An arginine in a surface loop is the landmark of this site on Cu-Zn superoxide dismutase from Sphingomonadales. Around it lie histidines, glycines, a proline and several other charged residues.

Target sequence: MMAGCSSEPLYENEAAVQANNVVETVEGLSADLRDINGETLARATLEQTGDAVRVRIDAAGLPAGTYGAHVHMTGRCDAPDFASAGGHWNPTDHRHGRDNPQGAHMGDLPNLVVAADGSGAISFDITGATLRGAGNPVMDEDGAAVIVHADPDDYRTDPSGNSGARIACGVIG

Starting binder, a helical miniprotein of 71 residues: QEYFGMNEKNRQEAIAFMRRMAEEAGVSEEEFQRLLPKLLEAMEEYLEKKGGVVNKSAMASFIIDWFYENQ

Here is the predicted structure of the unmutated complex.
């Protein structure tokens, strides 16, 4: 007998779950994207919307500029290079970039454009993804991370759009 | 900041750095040796686009992503 409703935390504002019907999926996930010094540079949220996962990233401490952003395949953010997060999340075995005929990785996101006043955000639906479970789950046994890169993603060039160093990383959870 | 360039003088150090990144990506020594010529080609192209040098963090990111794309 599966006791699924007892294995997940309940959140008041997420699922509006009734206590007498303990159905206990986490509605959304988040990541604090921190630099090598632990300072938050952006925040990400992920939520299931139909047959897609909506990823939102909001700048919180980045200088003005244009930054590549990606979901990475492993939920580890070990400084200083964040190599422990692995490559771009790629369950469909595609190449890099939405402008590449053989792309994109499912984890390839639009660039995060940050204005002079420090504001900047993206919202992007990863069609065909799930947060957990069947299909292409973002959260598998190894977890996942969100990373912001130093340079813009050119949306075409393997392996990562020439986006440069990983400057902020957050474990999705 | 340390910068990475490819020249005869630092070639052995560059290959050692690439080997450490391959280990991080779960690539065996046998597979690393098989992939190394192609990685060196990709690195040369990347460095050319970046003006001949990049910092080590940028290079680490490139190499890790490259191995996940090419293994």
């Amino acid at each position: 007998m599966m006791a699924g409703c007892s294995s997940e935390p309940l959140y008041e504002n997420e699922a509006a779950v009734q206590a007498n019907n303990v159905v206990e999926t986490v509605e959304g996930l988040s990541a604090d994207l921190r630099d090598i010094n632990g300072e938050t540079l952006a925040r990400a949220t992920l939520e299931q919307t139909g047959d897609a996962v909506r990823v939102r990233i909001d700048a919180a401490g980045l200088p003005a500029g244009t930054y590549g952003a990606h979901v990475h395949m492993t939920g580890r953010c070990d400084a200083p290079d964040f190599a422990s997060a692995g490559g771009h999340w790629n369950p469909t075995d595609h190449r890099h970039g939405r402008d590449n005929p053989q792309g994109a990785h499912m984890g390839d996101l639009p660039n995060l454009v940050v204005a002079a006043d420090g504001s900047g955000a993206i919202s992007f639906d990863i069609t065909g993804a799930t947060l957990r479970g069947a299909g292409n789950p973002v959260m598998d046994e190894d977890g996942a991370a969100v990373i912001v890169h130093a340079d813009p993603d050119d949306y075409r060039t393997d392996p990562s759009g020439n986006s440069g160093a990983r400057i902020a990383c957050g474990v999705i959870g | 900041q340390e910068y990475f360039g490819m020249n005869e003088k630092n070639r052995q150090e560059a290959i050692a750095f690439m080997r450490r990144m391959a280990e991080e990506a779960g690539v065996s020594e046998e597979e690393f040796q098989r992939l190394l010529p192609k990685l060196l080609e990709a690195m040369e192209e990347y460095l050319e686009k970046k003006g001949g040098v990049v910092n080590k963090s940028a290079m680490a990111s490139f190499i890790i992503d490259w191995f996940y794309e090419n293994q």

All structures and changes in binding described here come from computation, not from measurement. Each mutant is compared with the baseline, the best design so far. Mutated residues always belong to the binder, and the partners they touch belong to the target.

Q: What happens with asparagine in place of Ala60 and serine in place of Ile64? These helix 3 residues rest against target Asp81 and Ala83, respectively.

A: The pair is predicted to diminish binding. Asn60 hydrogen-bonds to Asp81 and Ser64 to Arg166, but position 64 leaves Ala83, which binder Phe17 now touches, and binder Tyr46 leaves Asn162. The new hydrogen bonds may not repay the lost nonpolar packing.

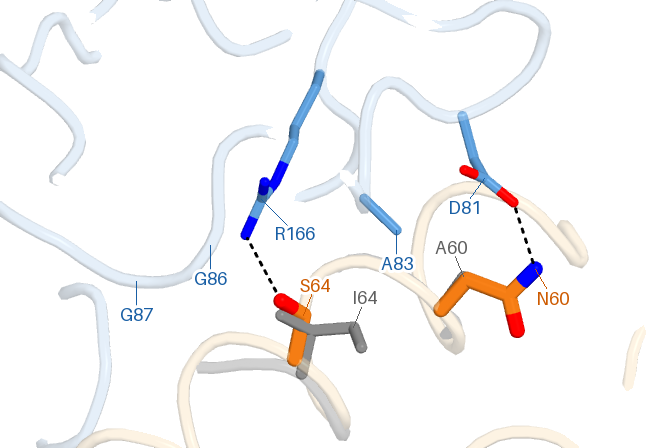
Ser64 and Asn60 near target Asp81, Ala83 and Arg166, with old side chains gray, new ones orange and target residues blue. These views use one predicted model apiece and draw its polar contacts as dashes; only those that persist from model to model count as bonds in the text.

Q: What about histidine in place of Glu24 and threonine in place of Asp65? Glu24, in helix 1, touches Ala83. Asp65, in helix 3, lies against Pro159, hydrogen-bonds to Ser160 and forms a salt bridge with Arg166.

A: This mutant scores far below the baseline, and no reliable complex emerges. Threonine is uncharged, so losing the salt bridge is a plausible cause.

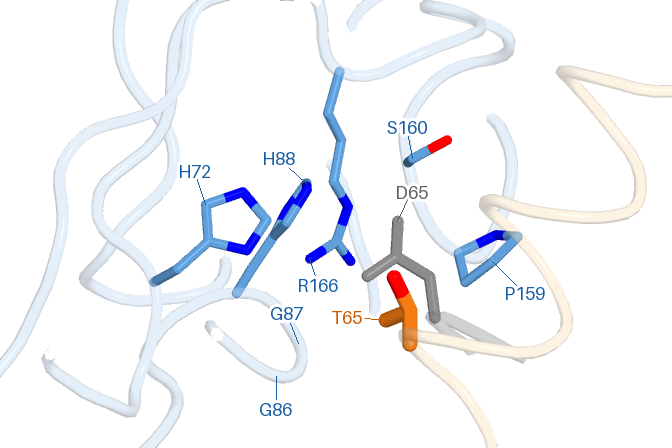
Threonine in place of Asp65, near target Pro159, Ser160 and Arg166.

Q: How does helix 3 fare with glutamate in place of Ala60, isoleucine in place of Asp65 and asparagine in place of Glu69? Ala60 meets Asp81 and Asp65 pairs with Arg166, while Glu69 pairs with Arg95 and hydrogen-bonds to His105.

A: The combination is expected to reduce affinity sharply. The binder's placement becomes uncertain, perhaps because both target arginines lose their acidic partners.

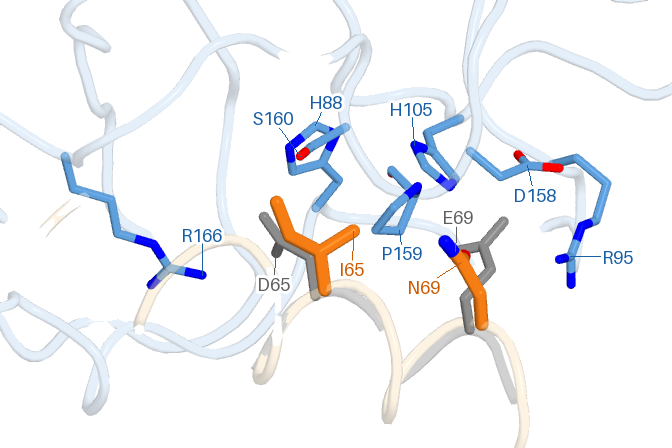
Ile65 and Asn69 overlaid on the baseline pose, near target Arg95, His105 and Arg166.

Q: What follows from aspartate in place of Ile64, which sits against Ala83, and glutamate in place of Asn70, which grazes Arg95 from the end of helix 3?

A: These mutations are predicted to impair binding severely, leaving no dependable bound structure. Aspartate probably pays a high price for shedding water where isoleucine made a nonpolar contact.

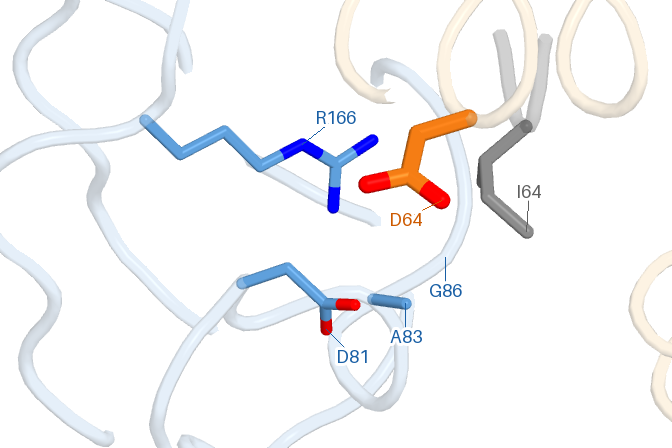
Asp64 overlaid on the baseline pose, near target Asp81, Ala83 and Arg166.

Q: What if the binder has glutamine in place of Lys50, tryptophan in place of Ile64 and histidine in place of Asp65? Lys50, in helix 2, pairs with Asp151 and hydrogen-bonds to the Asn162 backbone. Ile64 meets Ala83, and Asp65 holds Ser160 and Arg166.

A: The mutant scores far below the baseline and cannot be placed with confidence. Two salt bridges lose a charged partner, and tryptophan may be too bulky.

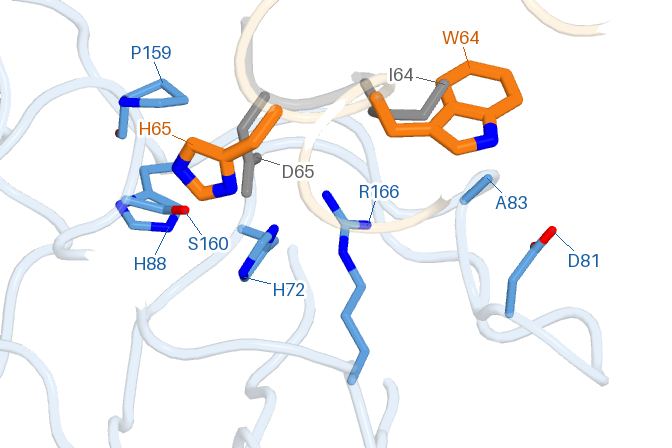
His65 and Trp64 overlaid on the baseline pose, near target Ala83, Ser160 and Arg166.

Q: What comes of tyrosine in place of Ser57, a helix 3 residue that brushes Ala165, with threonine in place of Asp65, the partner of Arg166?

A: Together they are predicted to diminish binding greatly, and the bound arrangement is unclear. Thr65 now fares poorly with two different companions, which suggests that the missing aspartate matters.

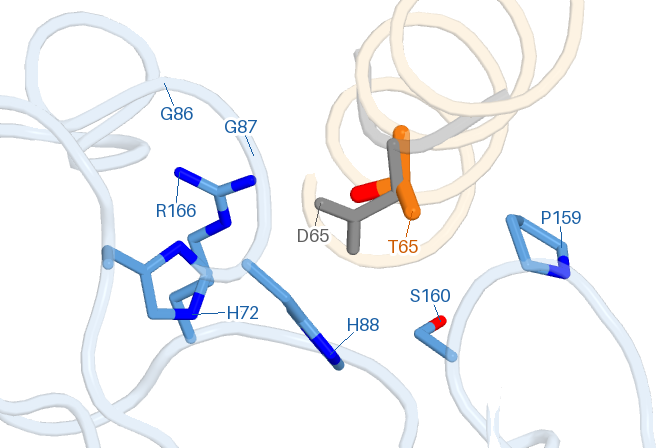
Thr65 overlaid on the baseline pose, near target His88, Ser160 and Arg166.

Q: And tyrosine in place of Ser57, methionine in place of Phe62 and lysine in place of Asp65? Along helix 3, the original residues skim Ala165, cover Pro159 and pair with Arg166, respectively.

A: This set is expected to reduce affinity steeply. No trustworthy pose results, but lysine would bring a positive charge beside Arg166, probably turning attraction into repulsion.

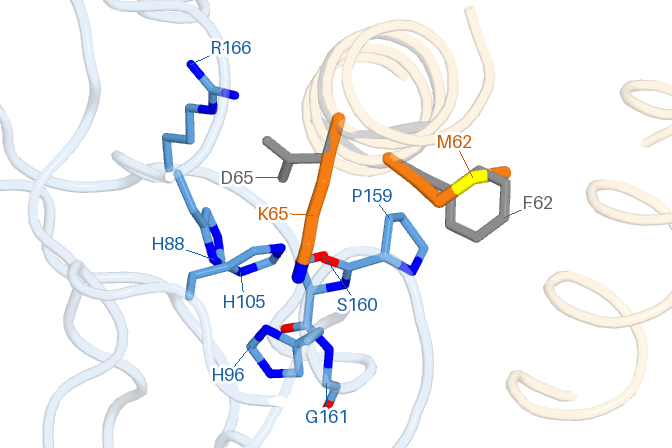
Lys65 and Met62 overlaid on the baseline pose, near target Pro159, Ser160 and Arg166.

Q: What is the effect of alanine in place of Glu24, leucine in place of Ala58 and isoleucine in place of Phe62? Glu24 touches Ala83, Ala58 in helix 3 nestles against Gly164 and Ala165, and Phe62 lies on Pro159.

A: The mutations are predicted to impair binding. Ala24 and Ile62 make no lasting contact, and Leu58 keeps only Gly164. Binder Trp66 reaches Asp158 and Pro159, but binder Tyr46 and Lys50 lose their partners. A larger residue at 58 and a missing ring at 62 may shift how the helices sit.

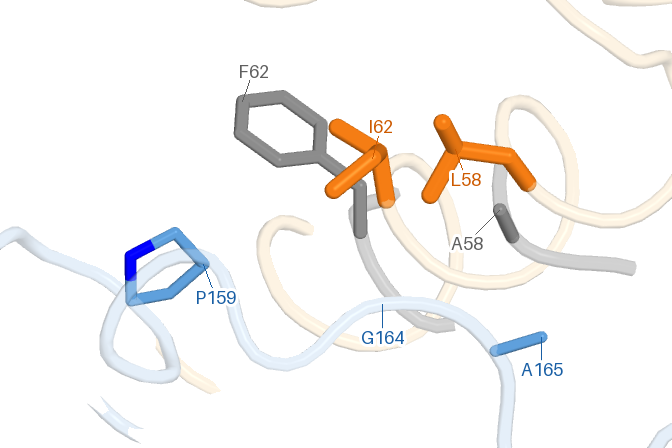
Leucine in place of Ala58 and isoleucine in place of Phe62, near target Pro159, Gly164 and Ala165.

Q: What about glycine in place of Asn10, in helix 1, and isoleucine in place of Val54, in a loop? Neither original residue consistently touches the target.

A: This pair is predicted to boost binding, and the mutant becomes the baseline. Both positions stay off the target. Binder Ile64 gains contact with Arg166, while binder Lys50 loses Asp151 and Asn162 and binder Ala58 loses Ala165. These contacts do not readily explain the gain.

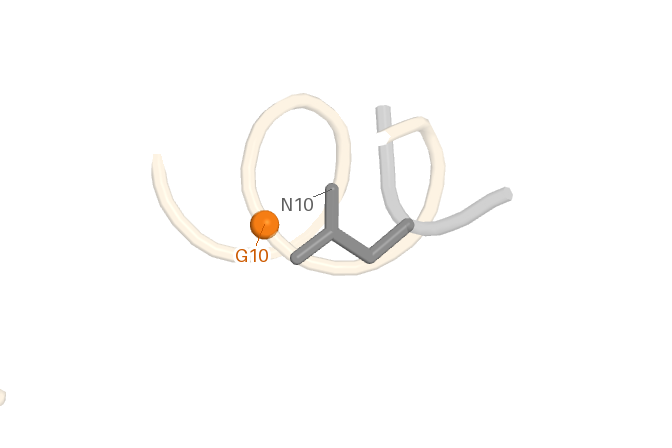
Glycine in place of Asn10, with the two binders superimposed and no target residue close enough to draw.

Q: What happens with aspartate in place of Ser61 and glutamine in place of Tyr68, both in helix 3? Ser61 hydrogen-bonds to the Gly164 backbone and touches Ala165. Tyr68 lies across Met73, Gly86 and Gly87.

A: The mutant scores far below the new baseline, with no convincing fit to the target. Aspartate cannot donate a hydrogen bond as serine can, and glutamine probably covers the flat glycine patch less well than a ring.

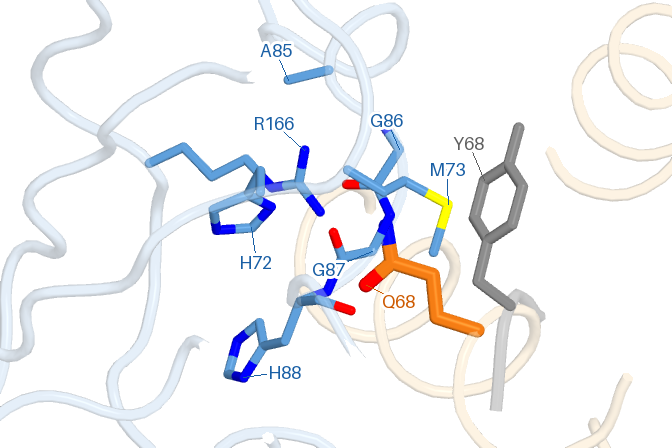
Gln68 overlaid on the baseline pose, near target Met73, Gly86 and Gly87.

Q: How about histidine in place of Tyr68, which covers Met73 and those glycines, and tryptophan in place of Glu69, the partner of Arg95 and His105?

A: The two are expected to reduce affinity greatly. His68 keeps the glycines but loses Met73. Trp69 leans on Arg95, Asp158 and Pro159, without the salt bridge or the hydrogen bond to His105. Binder Lys50 regains Asp151 and Asn162, apparently too little to compensate.

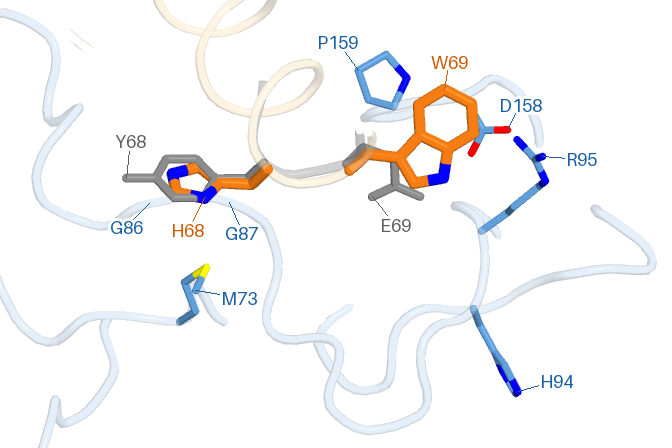
Tryptophan in place of Glu69 and histidine in place of Tyr68, near target Met73, Gly87 and Arg95.

Q: What results from leucine in place of Ser57, phenylalanine in place of Ser61 and threonine in place of Asp65? Ser57 grazes Ala165, Ser61 bonds to Gly164, and Asp65 holds Ser160 and Arg166.

A: This trio is predicted to impair binding heavily, and its contacts cannot be assigned reliably. Polar links are probably lost, and phenylalanine may crowd the space that serine fits.

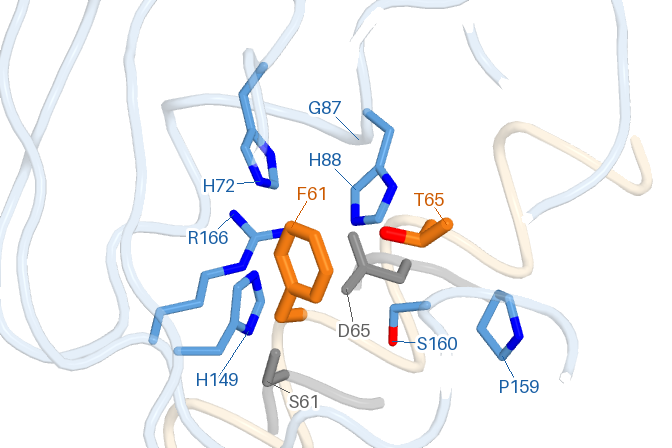
Thr65 and Phe61 overlaid on the baseline pose, near target His149, Ser160 and Arg166.

Q: What of isoleucine in place of Phe62, which rests on Pro159, and alanine in place of Glu69, which engages Arg95, His105 and Pro159?

A: The mutant scores far below the baseline and has no well-defined pose. Alanine cannot supply glutamate's polar contacts, and both mutations may uncover Pro159. Keeping binder Asp65 appears insufficient.

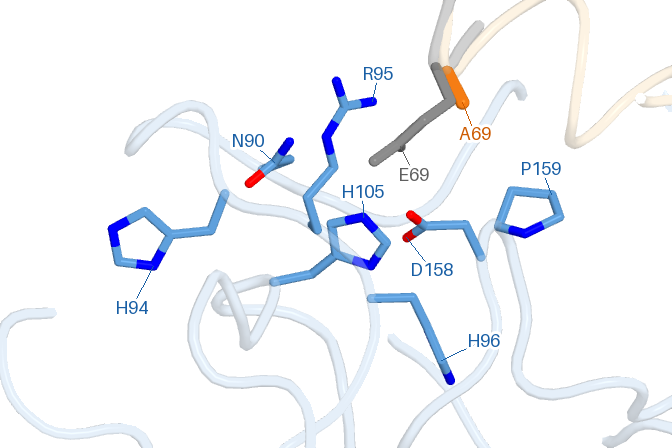
Alanine in place of Glu69, near target Arg95, His105 and Pro159.

Q: How does the binder respond to aspartate in place of Ser61, which bonds to Gly164, and leucine in place of Glu69, which pairs with Arg95?

A: These mutations are predicted to diminish binding sharply, leaving the binding mode unresolved. Net charge is unchanged, which suggests that the location of an acidic group matters more than the total.

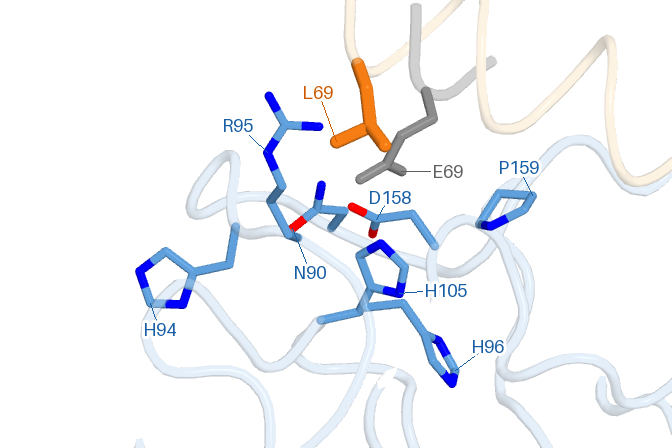
Leucine in place of Glu69, near target Arg95, His105 and Asp158.

Q: What follows from leucine in place of Met21 and glutamine in place of Lys49? Met21, in helix 1, has no regular target partner, and Lys49, in helix 2, just reaches Thr157.

A: The pair is expected to enhance affinity, and both mutations join the baseline. Leu21 lightly touches Ala83, and Gln49 brushes Asn162. A better fit at the rim is possible, though such faint contacts explain little.

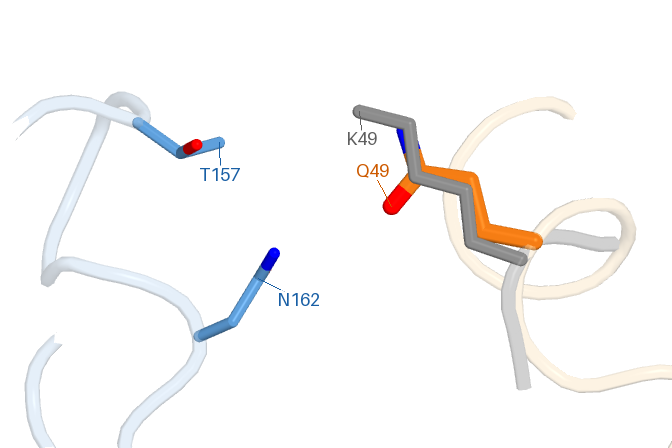
Glutamine in place of Lys49, near target Thr157 and Asn162.

Q: What happens with asparagine back in place of Gly10, which lies off the interface, and alanine in place of Ser57, which skims Ala165?

A: This mutant scores below the baseline. Asn10 stays off the target, and Ala57 still skims Ala165. Binder Glu24, Lys50 and Ala58 regain contacts, while binder Phe17, Ser61 and Ile64 lose their packing against Asp81, Ala165 and Arg166, respectively. The effect is probably indirect, through the seating of the binder.

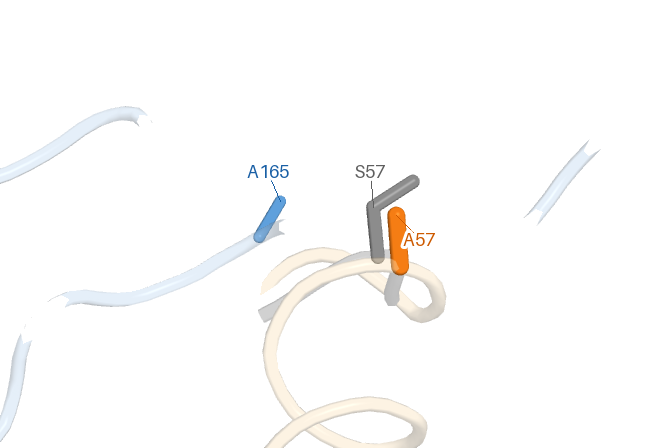
Alanine in place of Ser57, near target Ala165.

Q: What about valine back in place of Ile54, proline in place of Asn55 and alanine in place of Ser57? The two loop residues make no stable target contact, and Ser57 grazes Ala165.

A: The combination is predicted to improve binding and becomes the baseline. Contacts at these positions are essentially unchanged, so they offer no explanation. Proline may stiffen the loop and alanine may stabilize helix 3, but no mutant separates the three mutations.

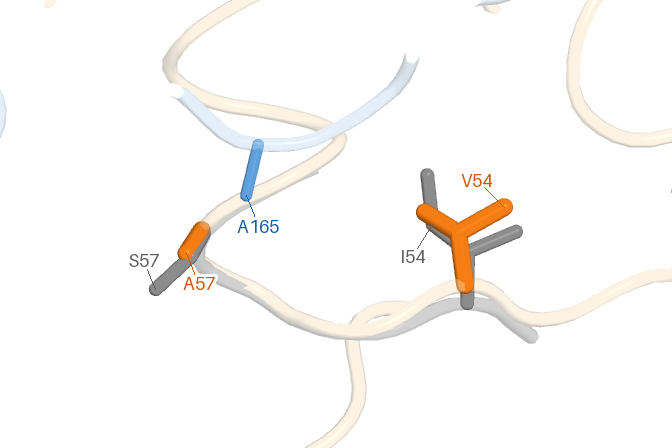
Alanine in place of Ser57 and valine in place of Ile54, with target Ala165.

This last mutant is the best overall and scores far above the starting design. It differs from the start by carrying Gly10, Leu21, Gln49, Pro55 and Ala57.

Final sequence: QEYFGMNEKGRQEAIAFMRRLAEEAGVSEEEFQRLLPKLLEAMEEYLEQKGGVVPKAAMASFIIDWFYENQ

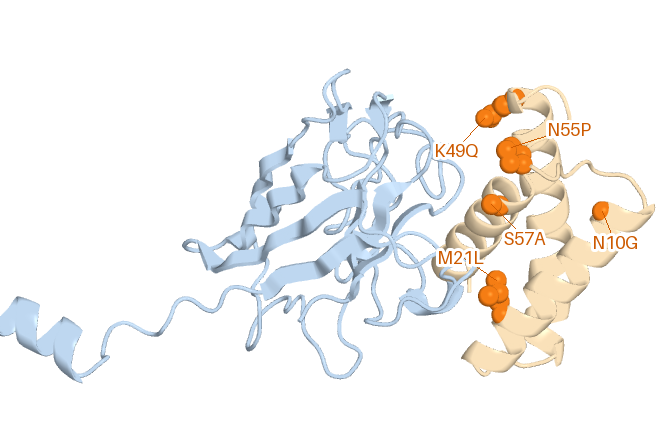
The final complex, with the target pale blue, the binder pale orange and side chains that differ from the start as orange spheres.

The predictions favor an interface carried by binder helix 3, with two well-placed acids: Asp65 for target Arg166 and Ser160, and Glu69 for target Arg95 and His105. They also favor aromatic rings, with binder Tyr68 over Met73, Gly86 and Gly87 and binder Phe62 on Pro159. Nonpolar Ile64 suits target Ala83 and Arg166, while small Ala58 and Ser61 fit against target Gly164, the serine bonding to its backbone. At the rim, binder Phe17 meets Asp81, and binder Tyr46 and Gln49 meet Asn162.

Every mutant combines mutations, so these individual roles are inferred. On that evidence, the predictions disfavor removing either acid, putting a polar residue at binder position 64, enlarging 58 or 61, or replacing the rings at 62 and 68. They favor keeping that face intact and varying the rim and the supporting scaffold.